User: The target is 16S rRNA aminocarboxypropyltransferase from Sulfolobaceae.

Target sequence: MNIYIIDLDQDDPKKCTGKRLIKFGYAKRTRKPLGIVLNPISSIPVSIKDREIILNIGLTVIDSSWNKSDIEFFSKFKNKFSRRLPFLLAGNPINYSKPYKLSSIEAAAASLYIIGEENIAVEILNKVKWGHTFLELNGELLKSYEGKSDSEILQIESDFLREPQ

Starting minibinder: MYFYEFSPEFLEFIEELKKLVVYLKRKGYKKASWRFAKLLARIIYRKAKGKGGINLKKLEKEKKEAEKLEDKNIEKYLKKIEKALKKLLQ

Co-folded model of the target and the binder:
Amino acid sequence: MNIYIIDLDQDDPKKCTGKRLIKFGYAKRTRKPLGIVLNPISSIPVSIKDREIILNIGLTVIDSSWNKSDIEFFSKFKNKFSRRLPFLLAGNPINYSKPYKLSSIEAAAASLYIIGEENIAVEILNKVKWGHTFLELNGELLKSYEGKSDSEILQIESDFLREPQ
Amino acid sequence: MYFYEFSPEFLEFIEELKKLVVYLKRKGYKKASWRFAKLLARIIYRKAKGKGGINLKKLEKEKKEAEKLEDKNIEKYLKKIEKALKKLLQ
Repeated sequence: MNIYIIDLDQDDPKKCTGKRLIKFGYAKRTRKPLGIVLNPISSIPVSIKDREIILNIGLTVIDSSWNKSDIEFFSKFKNKFSRRLPFLLAGNPINYSKPYKLSSIEAAAASLYIIGEENIAVEILNKVKWGHTFLELNGELLKSYEGKSDSEILQIESDFLREPQ
Repeated sequence: MYFYEFSPEFLEFIEELKKLVVYLKRKGYKKASWRFAKLLARIIYRKAKGKGGINLKKLEKEKKEAEKLEDKNIEKYLKKIEKALKKLLQ
């Protein structure tokens, strides 16, 4: 299993967690996407269908501030292996103005959790102080997404976000 | 949705809600924690989609259910949430 980081080197201030994944030995830097690529503009959520590609080829996380990224920029990395995460709440929102934007550590861990690699997802999250908060906020959602197809995850997400009348 | 800009007042309100969700989860109030997590997520989602304001009826309902737990810390969190909400709505 290989986690890859495309580091955009945007001089973002503080909490570039992709570099932490590399430092902890969980990830490698890359310039090109390998395996499944997390991209917020994708319409397809990460799901159990991606398990074999993630485990045998890899998971690429684009480490971006999103303040310097836009739709056109993310389109450069879009391909048939592009996935978004289903809705989850960020554990460390102070460094992001988008409460739905996960750090690279959280994004990698969530993807691994969804494909059934819960133990390594929790291990990765334990490397940061907000990892516990991420699990506390999202535990029920992650469990509901775990082991599901992309169409099932879309339905779970829709049901979770839909206001009952 | 991924590129929506949230106001500082909205972010403060969201942060106070997150603190309550975490507290409820840590103390074992699982049903309350999950109900507030859903409410929080729906508030964020609706705002990001441009669908207008906060479902105040639903927020008040969940606040009243949480108050039945008779936990002084829940009351403190709810007061901070209400303060942030008033700032947001003014």

Model: All structures and outcomes here come from comparing computed models of the complex, not from measurements.

User: Binder F3 rests on target I71 and F74, while binder R42 hydrogen-bonds to the target backbone at D159, F160 and R162. Do F3→R and R42→K reduce affinity?

Model: Yes, predicted affinity falls, so the start remains the running best. R3 leaves the hydrophobic patch, and K42 keeps only the bond to target R162. Either loss could be responsible.

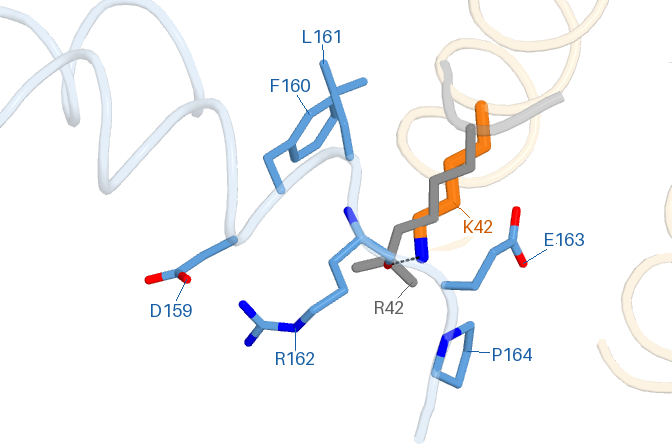
R42→K beside target D159 to P164, with the old side chain gray, the new one orange and target residues blue. Here and below, any dashes link polar atoms that lie close in one sampled model; some don't hold up in repeat predictions, and the text doesn't count them.

User: Binder L40 touches target L89, and binder I44 touches target F87 and P99. Characterise the effect of L40→M with I44→L.

Model: Unfavourable: modelled binding suffers. M40 still meets target L89, but L44 loses target F87, perhaps because leucine branches farther from the backbone.

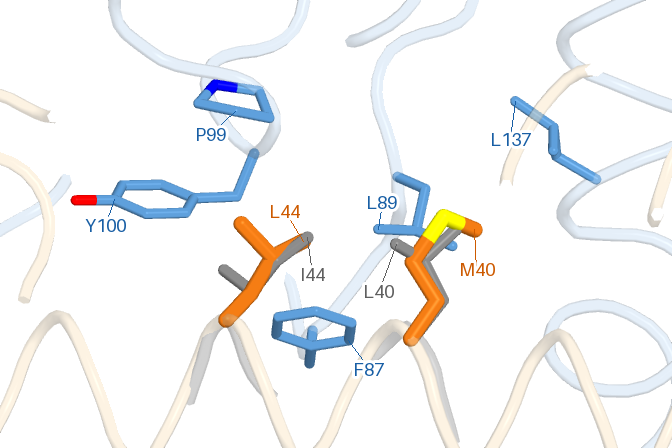
L40→M and I44→L near target F87, L89 and P99.

User: Binder Y4 makes a backbone hydrogen bond with target Y100, and binder Y45 lies against target L161. Do Y4→F and Y45→A weaken or strengthen binding?

Model: Neither; predicted binding is steady, and the edits are dropped. Both contacts survive, suggesting that neither requires tyrosine.

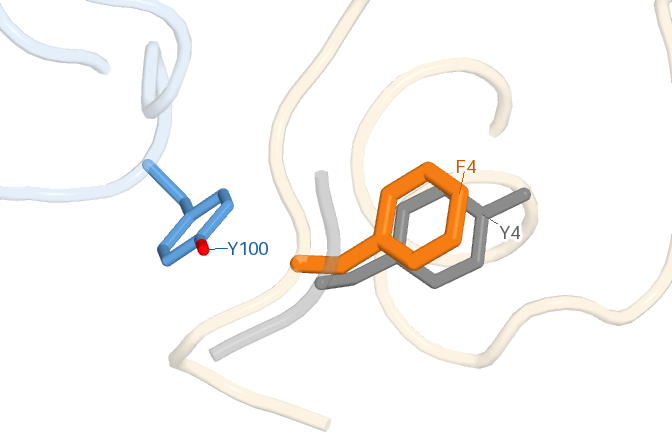
Y4→F beside target Y100.

User: Binder K38 leans on target F160, beside R42's backbone bonds. True or false: K38→R with R42→Q would boost affinity.

Model: True, predicted affinity goes up, and this design becomes the running best. R38 bonds to the target backbone at D159, F160 and R162, and Q42 to the latter two. Arginine offers more hydrogen-bond donors than lysine, which probably lets two side chains hold the target's C-terminal stretch together.

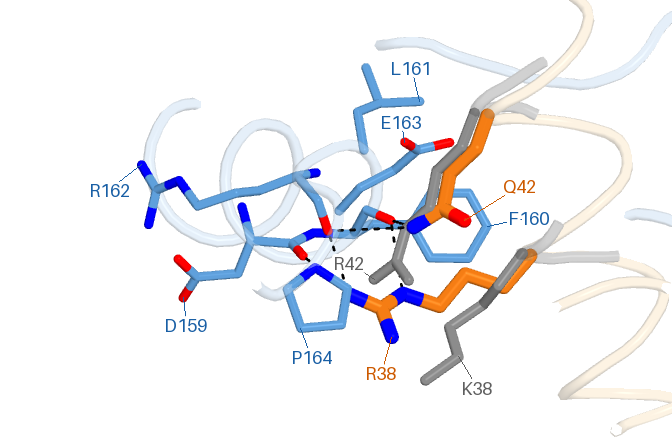
K38→R and R42→Q along target D159 to P164.

User: Binder L11 touches target S97 and P99. Would L11→F be preferred over the running best, if Q42→R also replaces that backbone-bonding glutamine?

Model: No; neither design is expected to bind better. F11 shifts to target P93 and Y96. R42 keeps glutamine's bonds while R38 loses one, so a second arginine may be redundant.

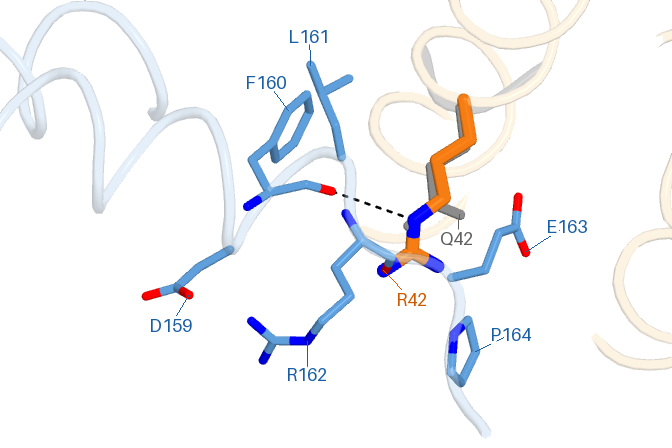
Q42→R along target D159 to P164.

User: Binder S33 has no stable contact, while Q42 bonds to target F160 and R162. Do S33→A and Q42→N reduce affinity?

Model: Yes, predicted affinity drops sharply. N42 trades both bonds for one to the backbone of target L161. Asparagine is one carbon shorter and probably lacks the reach, though S33→A may contribute.

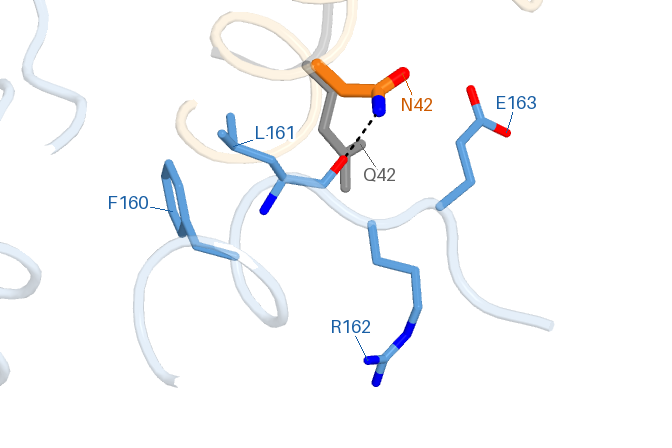
Q42→N beside target F160 to E163.

User: Binder V21 touches target L137, and binder I44 sits against target F87, P99 and Y100. Do V21→I and I44→V weaken or strengthen binding?

Model: Neither; modelled binding holds. Both keep their partners, and V44 adds target L89. Valine and isoleucine both branch next to the backbone, which may make them interchangeable here.

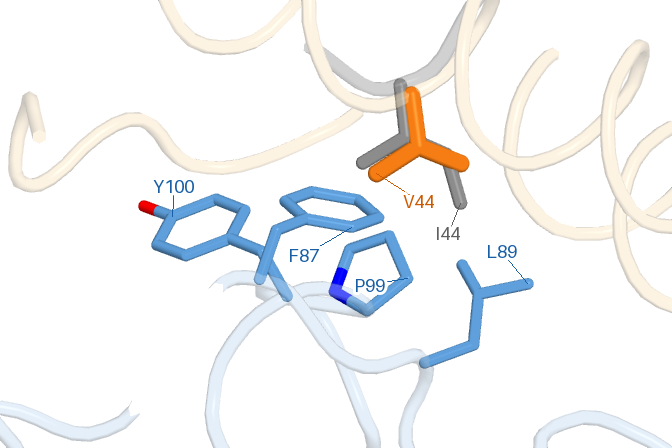
I44→V among target F87, L89, P99 and Y100.

User: Binder L11 meets target S97 and P99, and binder R38 holds the target backbone. True or false: L11→F with R38→Y would boost affinity.

Model: False; computed affinity goes far down. F11 touches target Y96, and Y38 rests on target F160 without arginine's hydrogen bonds. Since F11 is tolerated alongside Q42→R, those missing bonds are the likelier cause.

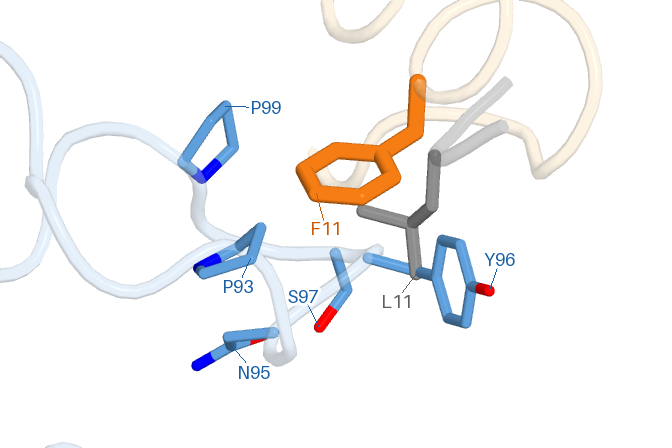
L11→F near target Y96, S97 and P99.

User: Binder F3 nestles against target W66, I71 and F74, and binder Q42 bonds to target F160 and R162. Would F3→M with Q42→N be preferred?

Model: No, the running best is predicted to bind far better. M3 moves to target K68, and N42 again bonds only to target L161. The repeated drop casts suspicion on asparagine, although the lost aromatic packing may matter too.

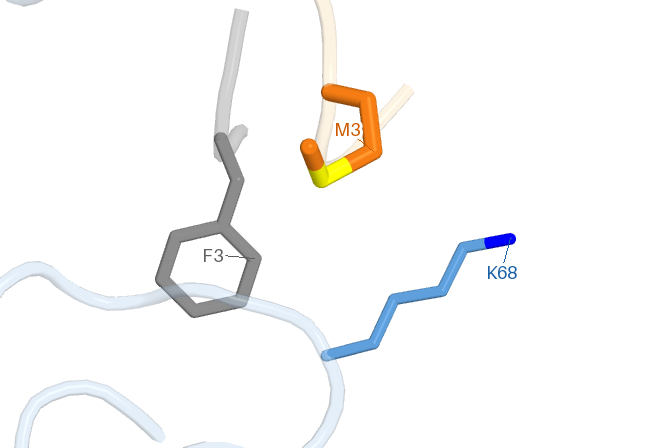
F3→M near target K68, with the old binder laid onto the new pose.

User: Binder V21 contacts target L137, and binder A48 contacts target Y100. Do V21→T and A48→I reduce affinity?

Model: No, they leave predicted affinity as is. Both contacts persist. Threonine resembles valine in shape, and position 48 apparently has room for bulk without profiting from it.

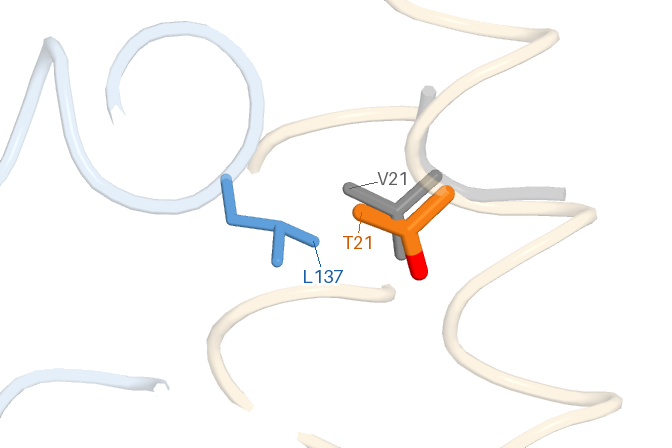
V21→T beside target L137.

User: Binder Y4 has its backbone bond with target Y100, and binder A41 faces target F87 and F160. Characterise the effect of Y4→W with A41→M.

Model: Unfavourable: computed binding suffers. W4 loses the bond and only grazes target S97 and K98, while M41 additionally reaches target L89, N138 and L141. More contact need not mean a better fit: either larger side chain may crowd its site.

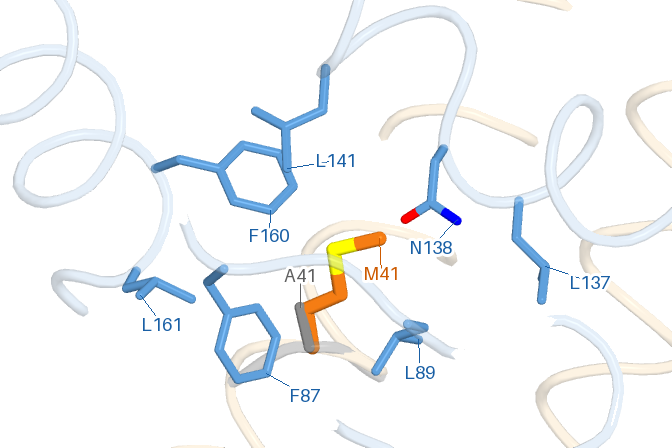
A41→M among target F87, L89, N138, L141 and F160.

User: Binder L11 lies on target S97 and P99, while binder N55 just brushes target E163. Do L11→I and N55→D weaken or strengthen binding?

Model: Neither; it is steady in the predictions. I11 adds target Y96, and D55 has no lasting contact. The first edit is conservative, and the second probably too peripheral to matter.

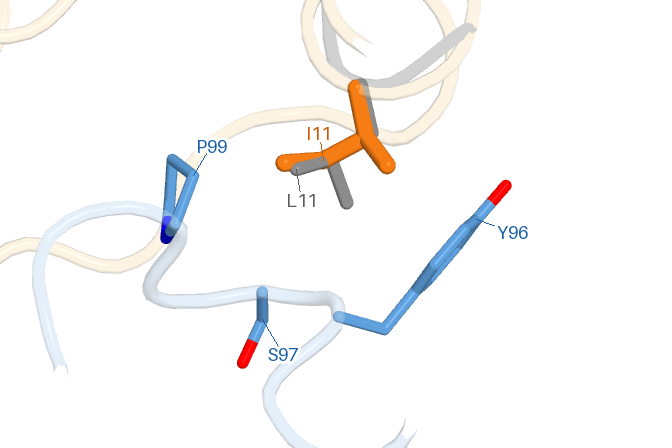
L11→I beside target Y96, S97 and P99.

User: Binder V21 meets target L137, and binder W34 covers target E140 and F160. True or false: V21→A with W34→R would boost affinity.

Model: False; predicted affinity stays level. A21 scarcely reaches target L137, while R34 gives up target F160 and forms a salt bridge with E140. The charge pair may offset the lost packing.

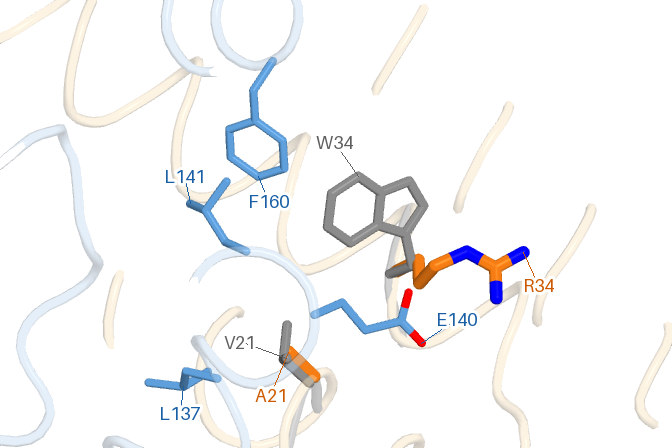
V21→A and W34→R near target L137, E140 and F160.

User: Binder I44 touches target F87, P99 and Y100, and binder R46 forms a salt bridge with target E163. Would I44→M with R46→E be preferred?

Model: No, the running best binds far better in the models. M44 swaps target F87 for L89, E46 loses the bridge, and binder Q42 loses its bond to target F160. Repulsion between the glutamates is plausible, but cannot be separated from the altered packing.

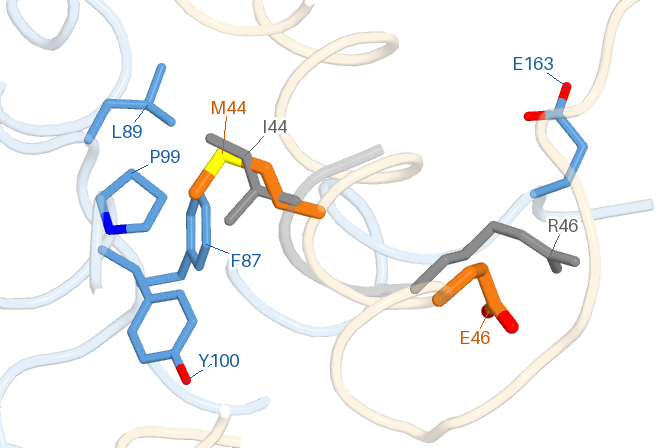
I44→M and R46→E with target F87, L89, P99, Y100 and E163.

User: Binder R38 bonds to target D159, F160 and R162, while binder N55 skims target E163. Do R38→H and N55→A reduce affinity?

Model: Yes, they greatly reduce predicted affinity. A55 still skims its neighbour, but H38 bonds only to target F160. Histidine, shorter and mostly uncharged, probably cannot span the same backbone oxygens.

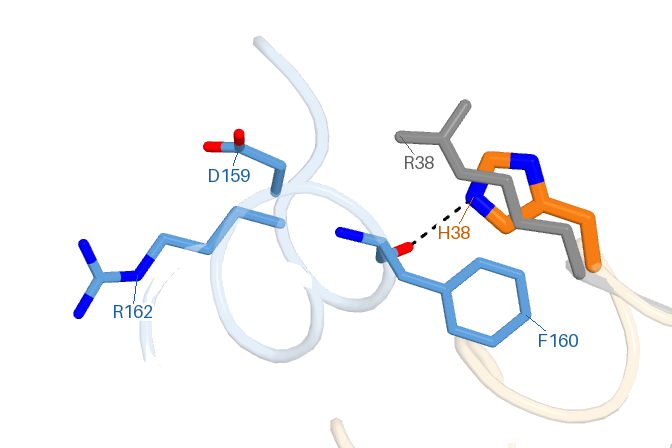
R38→H beside target D159, F160 and R162.

User: Binder L11 rests on target S97 and P99, and binder A48 on target Y100. Characterise the effect of L11→V with A48→G.

Model: Favourable: predicted binding improves, making this the running best. V11 moves to target I94 and Y96, and G48 has no stable contact. Binder P8, I14 and K18 gain target Y96, Y100 and G91 respectively, while binder Y2 and Y4 lose their backbone bonds. The smaller residues may let the first helix settle differently, though neither edit can be credited alone.

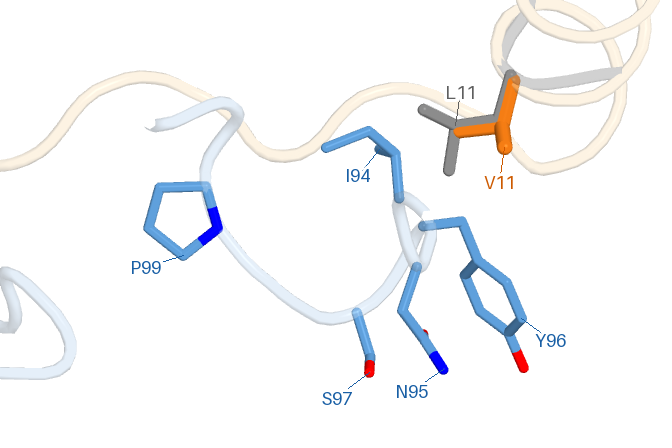
L11→V near target I94, Y96, S97 and P99.

User: Binder P8 now touches target Y96, and binder R38 retains its backbone bonds. Do P8→Y and R38→M weaken or strengthen binding?

Model: They weaken modelled binding. Y8 stays on target Y96 and M38 on target F160, but methionine's side chain cannot donate hydrogen bonds, which likely explains the decline.

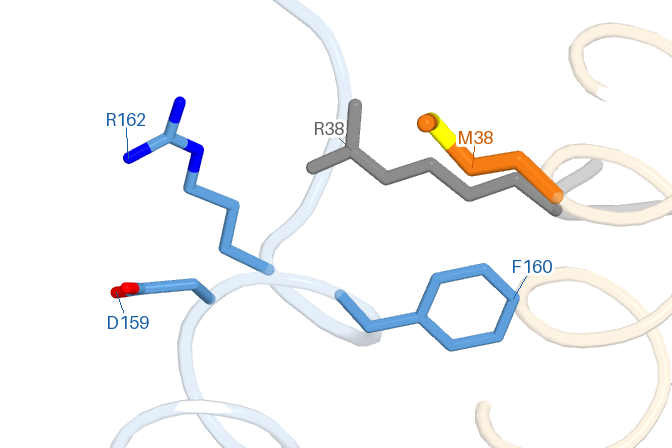
R38→M beside target D159, F160 and R162.

User: Binder S7 grazes target Y96, and binder V11 fits against target I94 and Y96. True or false: S7→I with V11→W would boost affinity.

Model: False; predicted affinity goes down. I7 finds no steady partner. W11 adds target Y100, but binder F6 and I14 lose that residue, and binder P8 loses target Y96. The bulky ring may displace its neighbours.

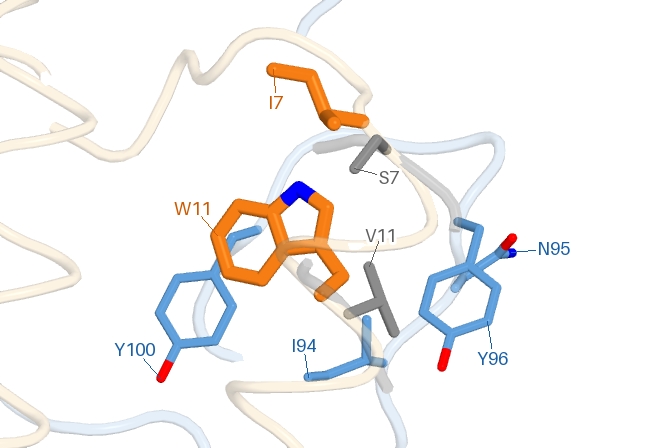
S7→I and V11→W near target I94, Y96 and Y100.

User: Which design is best overall, and what does this target want?

Model: The best carries L11→V, K38→R, R42→Q and A48→G. It is predicted to bind far better than the start, with a confidently modelled interface.

Final sequence: MYFYEFSPEFVEFIEELKKLVVYLKRKGYKKASWRFARLLAQIIYRKGKGKGGINLKKLEKEKKEAEKLEDKNIEKYLKKIEKALKKLLQ

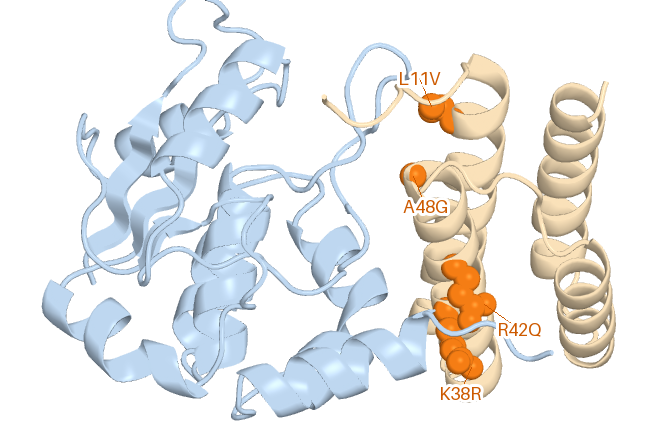
The final complex, with the target pale blue, the binder pale orange and side chains that differ from the start as orange spheres.

The predictions favour long hydrogen-bond donors against the target backbone at D159, F160 and R162: arginine at binder position 38, and glutamine or arginine at 42. In the best model, binder K25, R26 and R46 also pair with target E140, E136 and E163, and binder K18 bonds to the target backbone at G91 and N92.

For packing, they favour modest side chains on the binder: alanine at 41 and isoleucine or valine at 44 against target F87, and valine at 11 against target I94 and Y96, combined with glycine at 48. Binder position 21 is tolerant.

Because the edits come in pairs, individual blame is inferred, but the predictions argue against tyrosine, histidine or methionine at binder position 38, asparagine at 42, leucine or methionine at 44, glutamate at 46, and the bulk of tryptophan at 11 or methionine at 41.